# Substitutions in a minibinder against an RlpA-like protein

The target was the RlpA-like protein double-psi beta-barrel domain-containing protein from Diaporthales.

Target sequence: MKSALAFFSSAILALTATATPHKRATYDGHLTPIGEVPGAYTACGQEYEADSMYVAVNPILLPPDCSPKTITINCPTGAVTGQVLDKCMRCGSDHIDVSSAVYVACGGTKGGIDPINNITWSF

Starting minibinder: MTKEEKFELMEENFKEASKDPKMFKDWAETLKMMFEKIDGLSEEDKEIYLEMKEKYGKKIAKRLQ

All structures and binding outcomes here were predicted, and none was measured.

## Step 1

Changing binder Leu41 to Phe and Asp45 to Glu was predicted to diminish binding. Leu41, in a loop, had made no consistent contact, whereas Asp45 on helix 3 had hydrogen-bonded to the backbone and side chain of target Ser93. The variant could not be placed reliably on the target. Glutamate keeps the charge but may have overshot that serine. The starting design remained the incumbent.

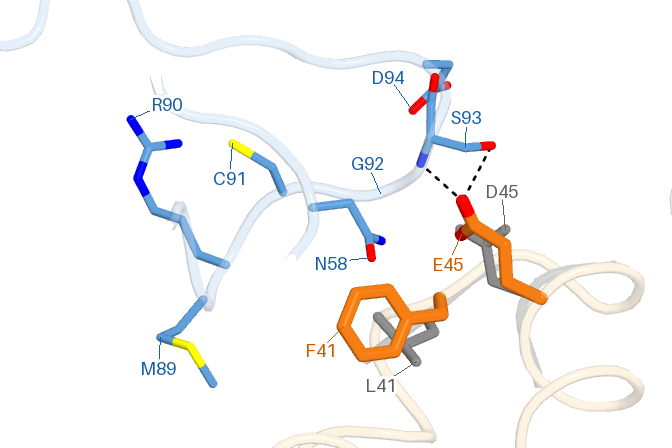
Binder Asp45 to Glu and Leu41 to Phe near target Gly92, Ser93 and Asp94, with old side chains gray, new ones orange and target residues blue. The close-ups each come from a single predicted structure, whose polar contacts are dashed; the text goes by what most predictions agree on, which may be fewer bonds.

## Step 2

With Leu9 to Asp, Glu16 to Thr and Lys37 to Met, the binder scored above the incumbent. On helix 1, position 9 traded packing against target Leu61 for a hydrogen bond to target Tyr27. Thr16 still lay against target Pro64 and Asp65, without glutamate's negative charge beside the latter. On helix 2, Met37 offered target Met89 a nonpolar partner, and binder Trp27 gained contact with target Pro64. Any of these could have helped, and all three substitutions were carried forward.

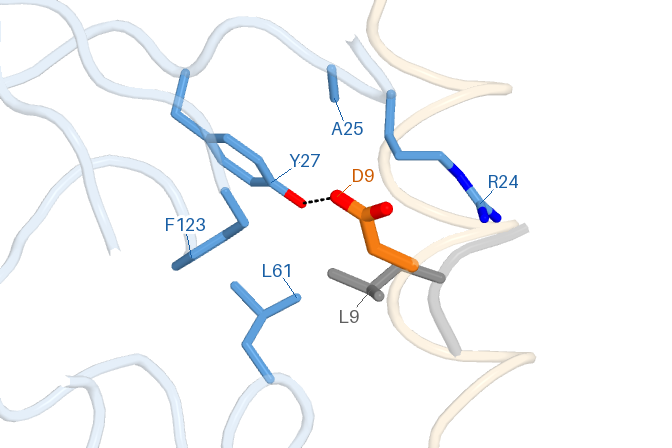
Binder Leu9 to Asp, with target Tyr27 and Leu61.

## Step 3

Binder substitutions Thr30 to Ser, Met34 to Tyr and Asp45 to Gln scored far below the incumbent. From helix 2, Thr30 had rested on target Pro59, and Met34 on target Pro59 and Ile60. No trustworthy complex emerged. A rigid, hydroxyl-tipped ring may have suited this nonpolar patch poorly, and glutamine may have failed to replace aspartate at target Ser93.

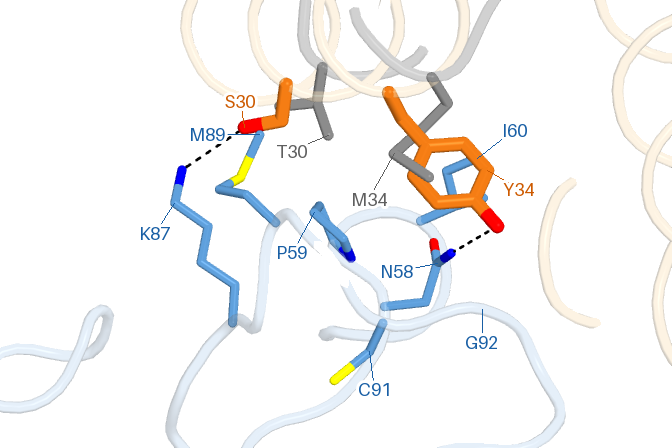
Binder Met34 to Tyr and Thr30 to Ser, with target Pro59, Ile60, Lys87 and Met89.

## Step 4

Predicted binding diminished when the binder took Glu5 to Asn and Asp45 to Ile. Glu5 on helix 1 had leaned against target Ala25. The new binding mode was too uncertain to read, but an isoleucine side chain cannot form the hydrogen bonds that Asp45 had made to target Ser93, a plausible cost.

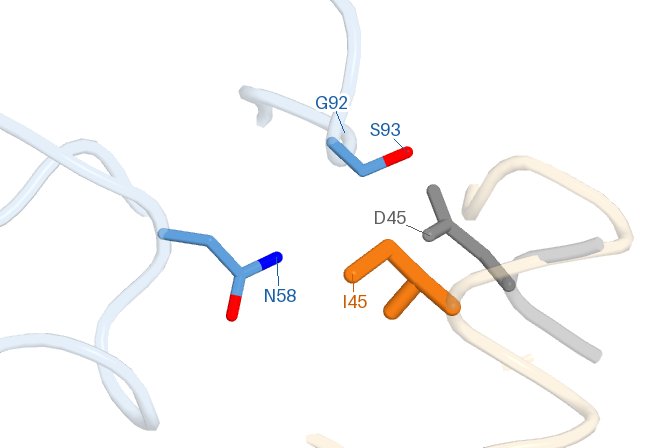
Binder Asp45 to Ile beside target Asn58, Gly92 and Ser93.

## Step 5

A binder carrying Met10 to Phe and Tyr49 to Asn scored about level with the incumbent, which was kept. Met10 on helix 1 had packed against target Ile60 and Leu61, while Phe10 only grazed the isoleucine. On helix 3, Asn49 lost tyrosine's hydrogen bond to target Asn58 and its contact with target Ile60. Either these interactions were dispensable, or gains such as binder Thr30 meeting target Lys87 and Met89 compensated.

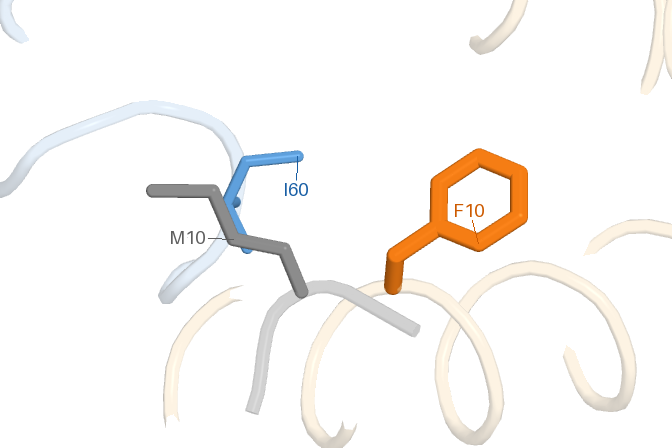
Binder Met10 to Phe near target Ile60, with the old binder laid onto the new pose.

## Step 6

Together, binder Lys6 to Met, Asn13 to Glu and Thr30 to Leu were predicted to diminish binding sharply. On helix 1, Lys6 had hydrogen-bonded to target Ser93, and Asn13 to the backbone of target Ile60, Leu61 and Leu62. The variant found no dependable placement. Glutamate lacks asparagine's hydrogen-bond donor and would face backbone carbonyls unfavorably, though the other substitutions could have contributed.

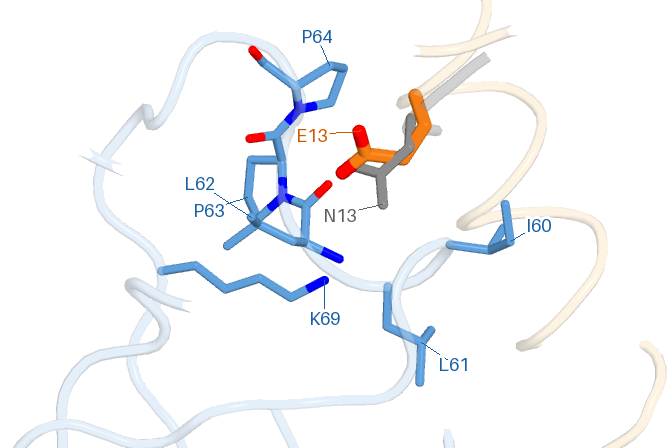
Binder Asn13 to Glu near target Ile60 through Pro64, with the variant laid onto the earlier design's pose.

## Step 7

Changing binder Thr30 to Asp and Leu41 to Met was predicted to boost binding greatly. Position 30 left target Pro59 to lie against target Lys87 and Met89, forming a salt bridge with the lysine. Met41 settled onto target Gly92, which leucine had scarcely reached. Elsewhere, binder Met37 picked up target Arg90, and binder Met52 met target Ile60. Charge pairing and closer loop packing were both plausible causes, but neither was isolated. This became the incumbent.

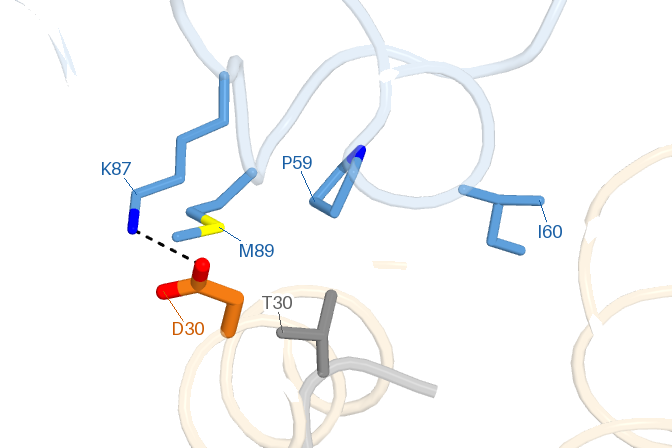
Binder Thr30 to Asp, with target Pro59, Lys87 and Met89.

## Step 8

The combination of binder Met1 to Trp, Met41 to Trp and Tyr49 to His scored far below the incumbent. At the N-terminus, Trp1 gave up target Ala25 and Tyr27 for target Thr26 and a hydrogen bond to target Asp28. Trp41 covered target Cys91 and Gly92 and bonded to the backbone of target Arg90, while His49 hydrogen-bonded to target Asn58. These reasonable-looking contacts did not explain the loss.

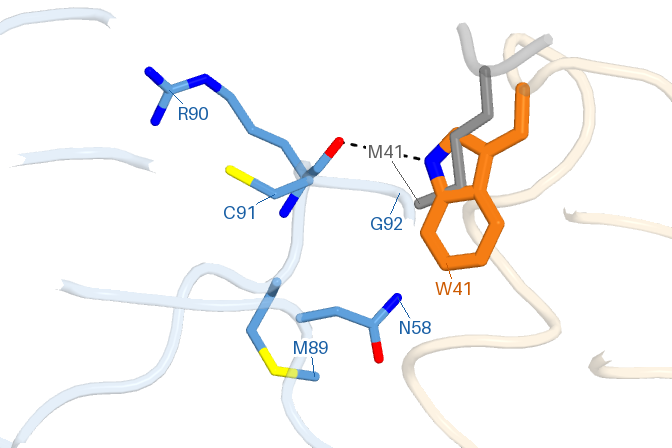
Binder Met41 to Trp beside target Arg90, Cys91 and Gly92.

## Step 9

Lys6 to Leu and Lys58 to Glu gave a binder that scored above the incumbent. Like the lysine before it, Leu6 only brushed target Ile60 and Ser93, and it now also skimmed target Tyr27 and Leu61. Binder position 58, on helix 3, made no lasting contact in either form. Binder Met1 gained a backbone hydrogen bond with target Thr26, and binder Asp45 added packing against target Gly92. The benefit may have been indirect, through overall charge or seating. Both substitutions were carried forward.

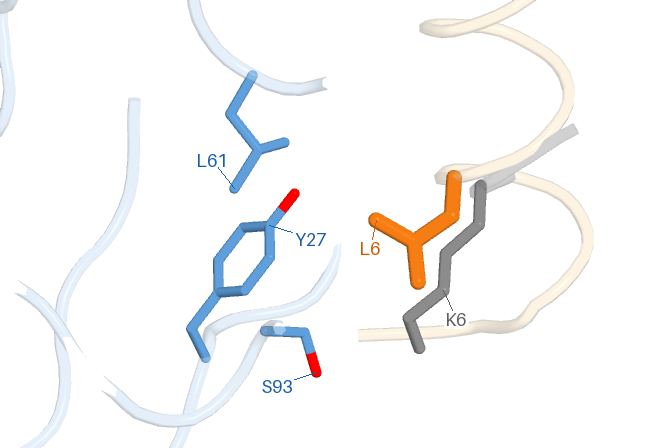
Binder Lys6 to Leu, with target Tyr27, Leu61 and Ser93.

## Step 10

Predicted binding diminished steeply with binder Met34 to Leu, Met37 to Ala and Asp45 to Ile. Leu34 preserved the packing against target Pro59 and Ile60, but Ala37 no longer reached target Met89 or Arg90. Ile45 touched target Gly92 and lost the hydrogen bonds to target Ser93. The contacts thus pointed to positions 37 and 45 as the likelier causes.

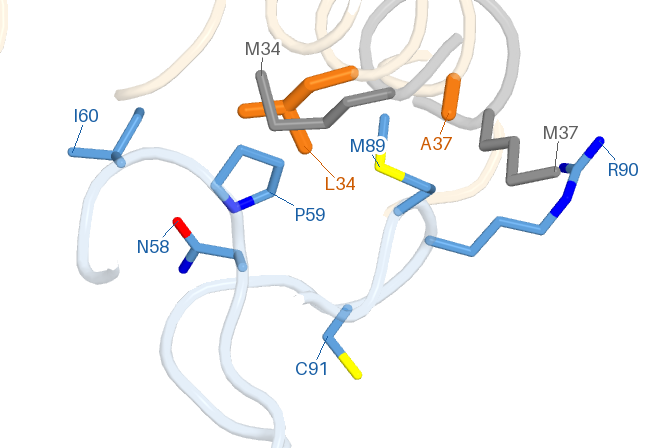
Binder Met34 to Leu and Met37 to Ala, with target Pro59, Ile60, Met89 and Arg90.

## Step 11

Binder Asn13 to Glu, paired with Met41 to Tyr, scored far below the incumbent. Asn13 had bonded to the backbone of target Ile60, and Met41 had rested on target Gly92. As in step 6, a variant containing Glu13 yielded no reliable complex. This strengthened the suspicion against a carboxylate there, although the ring at position 41 may also have interfered.

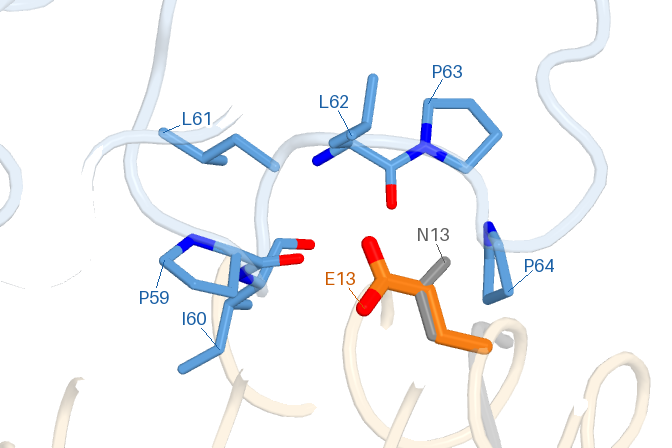
Binder Asn13 to Glu near target Pro59 through Pro64, with the variant laid onto the earlier design's pose.

## Step 12

Changing binder Met10 to Leu and Met52 to Trp was predicted to diminish binding greatly. Both methionines had packed against target Ile60, from helices 1 and 3 respectively. Leu10 maintained that contact, but Trp52 had no stable target partner. The bulky indole perhaps fitted poorly where a flexible chain had sat.

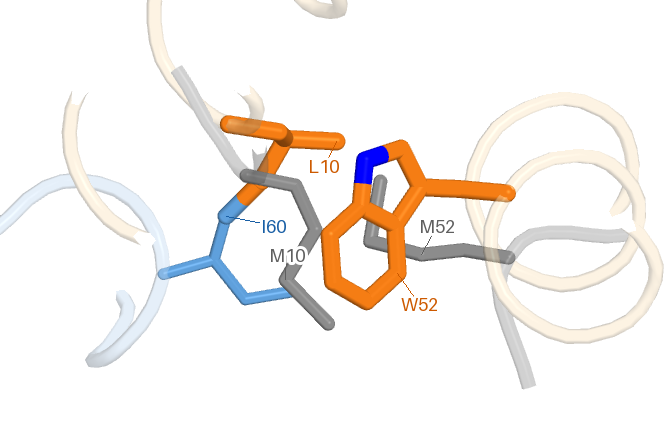
Binder Met10 to Leu and Met52 to Trp around target Ile60.

## Step 13

With Glu5 to Gln and Ser42 to Met, the binder scored far below the incumbent. Gln5 firmed up a marginal contact with target Ala25, and Met42, in the loop, did likewise with target Asp94. Binder Met1 lost its packing against target Tyr27. Such modest changes left the size of the drop unexplained.

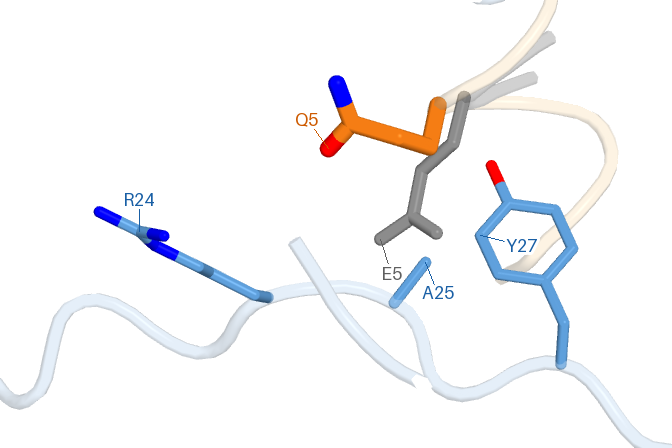
Binder Glu5 to Gln, with target Arg24, Ala25 and Tyr27.

## Step 14

Binder substitutions Asp9 to Leu and Asp45 to Met were predicted to diminish binding severely. Position 9 stayed at the fringe of the interface. Met45 lay along target Gly92, Ser93 and Asp94, removing the like-charge pairing with that aspartate but also the hydrogen bonds to the serine. Those bonds may have been worth more than the relief from repulsion.

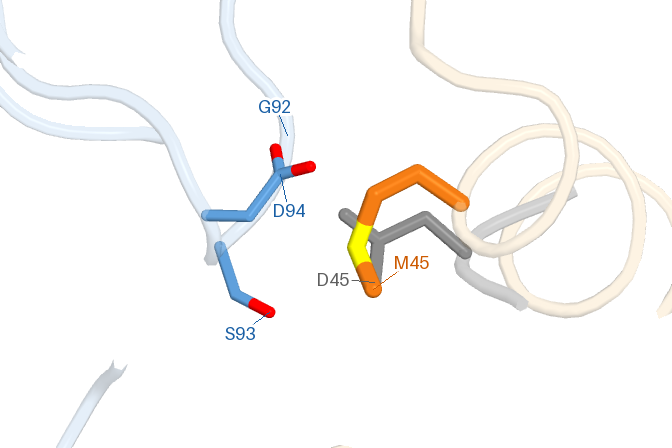
Binder Asp45 to Met beside target Gly92, Ser93 and Asp94.

## Step 15

A binder with Trp27 to Tyr and Met52 to Trp scored far below the incumbent. On helix 2, the smaller Tyr27 made only glancing contact with target Pro64, where tryptophan had packed. Trp52 did reach target Ile60 this time, but binder Met34 lost target Pro59, and binder Tyr49 lost its hydrogen bond to target Asn58. Poorer proline coverage or crowding by Trp52 could have been responsible.

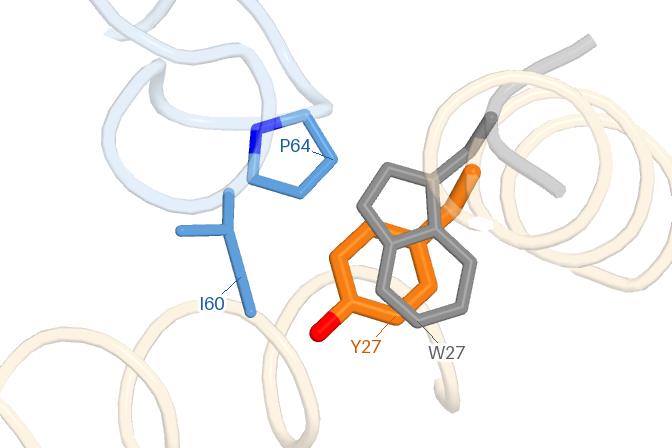
Binder Trp27 to Tyr, with target Ile60 and Pro64.

## Step 16

Reverting binder Thr16 to Glu, Asp30 to Thr and Met41 to Leu left predicted binding about unchanged, and the incumbent stayed. Glu16 again put negative charge near target Asp65. Thr30 replaced the salt bridge to target Lys87 with a hydrogen bond, and Leu41 held on to target Gly92. Binder Thr2 and Glu5 took over target Tyr27 from binder Met1. Undoing step 7 therefore carried no clear cost here, possibly because the original residues now reached the same partners.

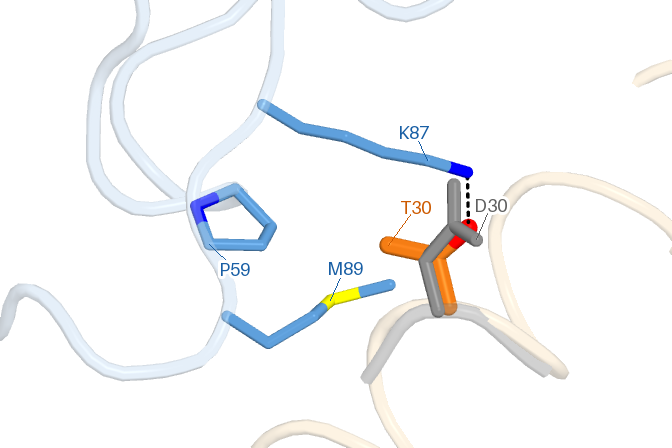
Binder Asp30 to Thr, with target Pro59, Lys87 and Met89.

## Step 17

Predicted binding diminished sharply after binder Asp30 to Ser, Leu31 to Phe and Asp45 to Thr. Ser30 touched target Pro59 but lost target Lys87 and Met89, unlike the threonine of step 16. Thr45 kept a hydrogen bond to the side chain of target Ser93 but lost the one to its backbone. Firmer packing of Phe31, on helix 2, against target Ile60 apparently did not compensate.

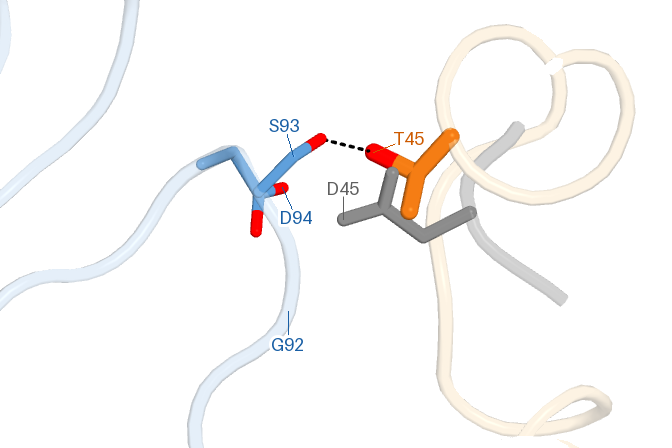
Binder Asp45 to Thr beside target Gly92, Ser93 and Asp94.

## Step 18

The binder bearing Asp9 to Ala and Met34 to Phe scored below the incumbent. Ala9 remained peripheral. Phe34 retained target Pro59 and Ile60 and spread onto target Asn58 and Met89, which in turn lost their packing with binder Tyr49 and Asp30, respectively. The ring may have gained its contacts at its neighbors' expense.

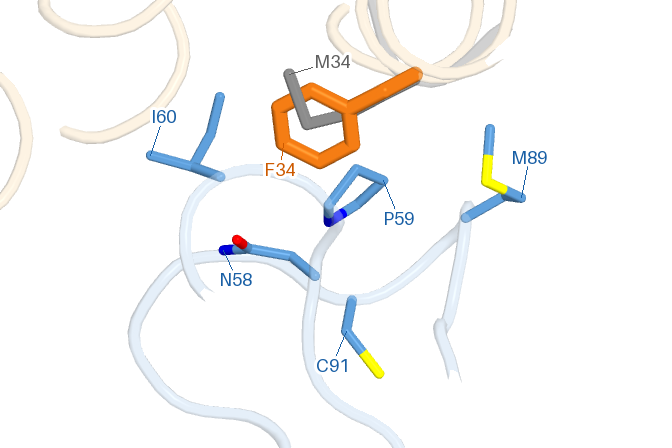
Binder Met34 to Phe, with target Asn58, Pro59, Ile60 and Met89.

## Step 19

Binder Asn13 to Phe and Leu31 to Ile scored roughly even with the incumbent and were not adopted. Phe13 gave up the hydrogen bond to the backbone of target Ile60 and instead lay across target Ile60 through Pro64. Ile31 sat more firmly against target Pro59 and Ile60 than leucine had. Broader nonpolar contact may have offset the lost bond.

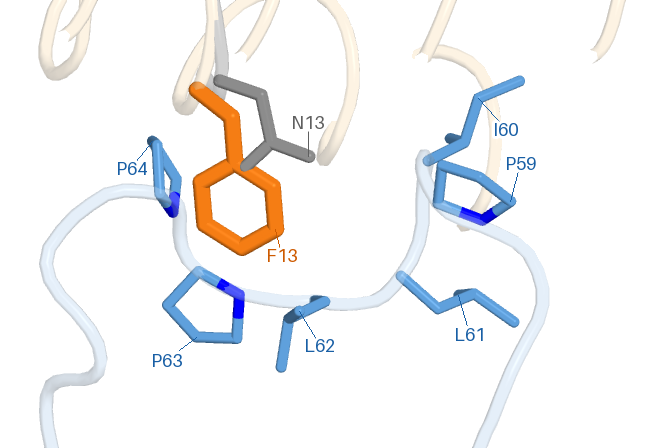
Binder Asn13 to Phe alongside target Pro59 through Pro64.

## The final design

The best design came from step 9 and scored far above the start, with a confidently predicted interface. It carried Lys6 to Leu, Leu9 to Asp, Glu16 to Thr, Thr30 to Asp, Lys37 to Met, Leu41 to Met and Lys58 to Glu.

Final sequence: MTKEELFEDMEENFKTASKDPKMFKDWAEDLKMMFEMIDGMSEEDKEIYLEMKEKYGEKIAKRLQ

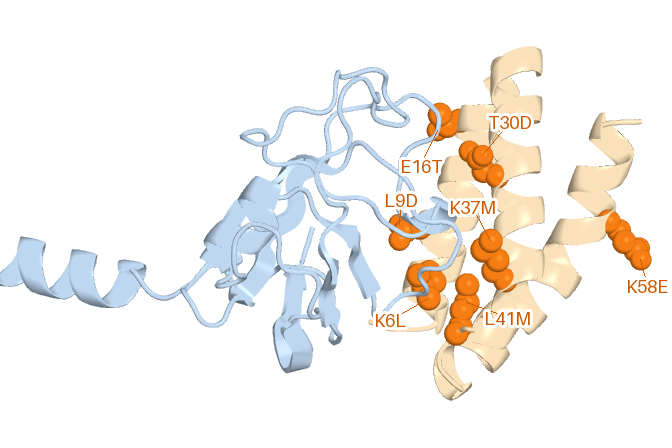
The final complex, with the target pale blue, the binder pale orange and side chains that differ from the start as orange spheres.

## What the predictions favored

No substitution was tested alone, so each preference is an inference. The most consistent was binder Asp45, a short carboxylate bonding to the backbone and side chain of target Ser93. Every variant with Glu, Gln, Ile, Met or Thr there scored lower, even though aspartate sat close to the like charge of target Asp94.

Around target Pro59, Ile60 and Met89, the predictions favored flexible nonpolar side chains, supplied by binder methionines 10, 33, 34, 37 and 52. Binder Thr16, Ala17, Met23 and Trp27 covered target Pro64. Position 30 appeared to want a polar partner for target Lys87, either aspartate or a suitably placed threonine, and position 41 a methionine or leucine against target Gly92. Position 13 accepted a hydrogen-bonding asparagine or a broadly packing phenylalanine.

In the binder, the predictions argued against glutamate at 13, aromatic rings at 34 or 41 and tryptophan at 52, and more tentatively against shrinking 27 or 37. They favored preserving the hydrogen bonds to target Ser93 and the adaptable packing around target Ile60 over adding bulk to gain contacts.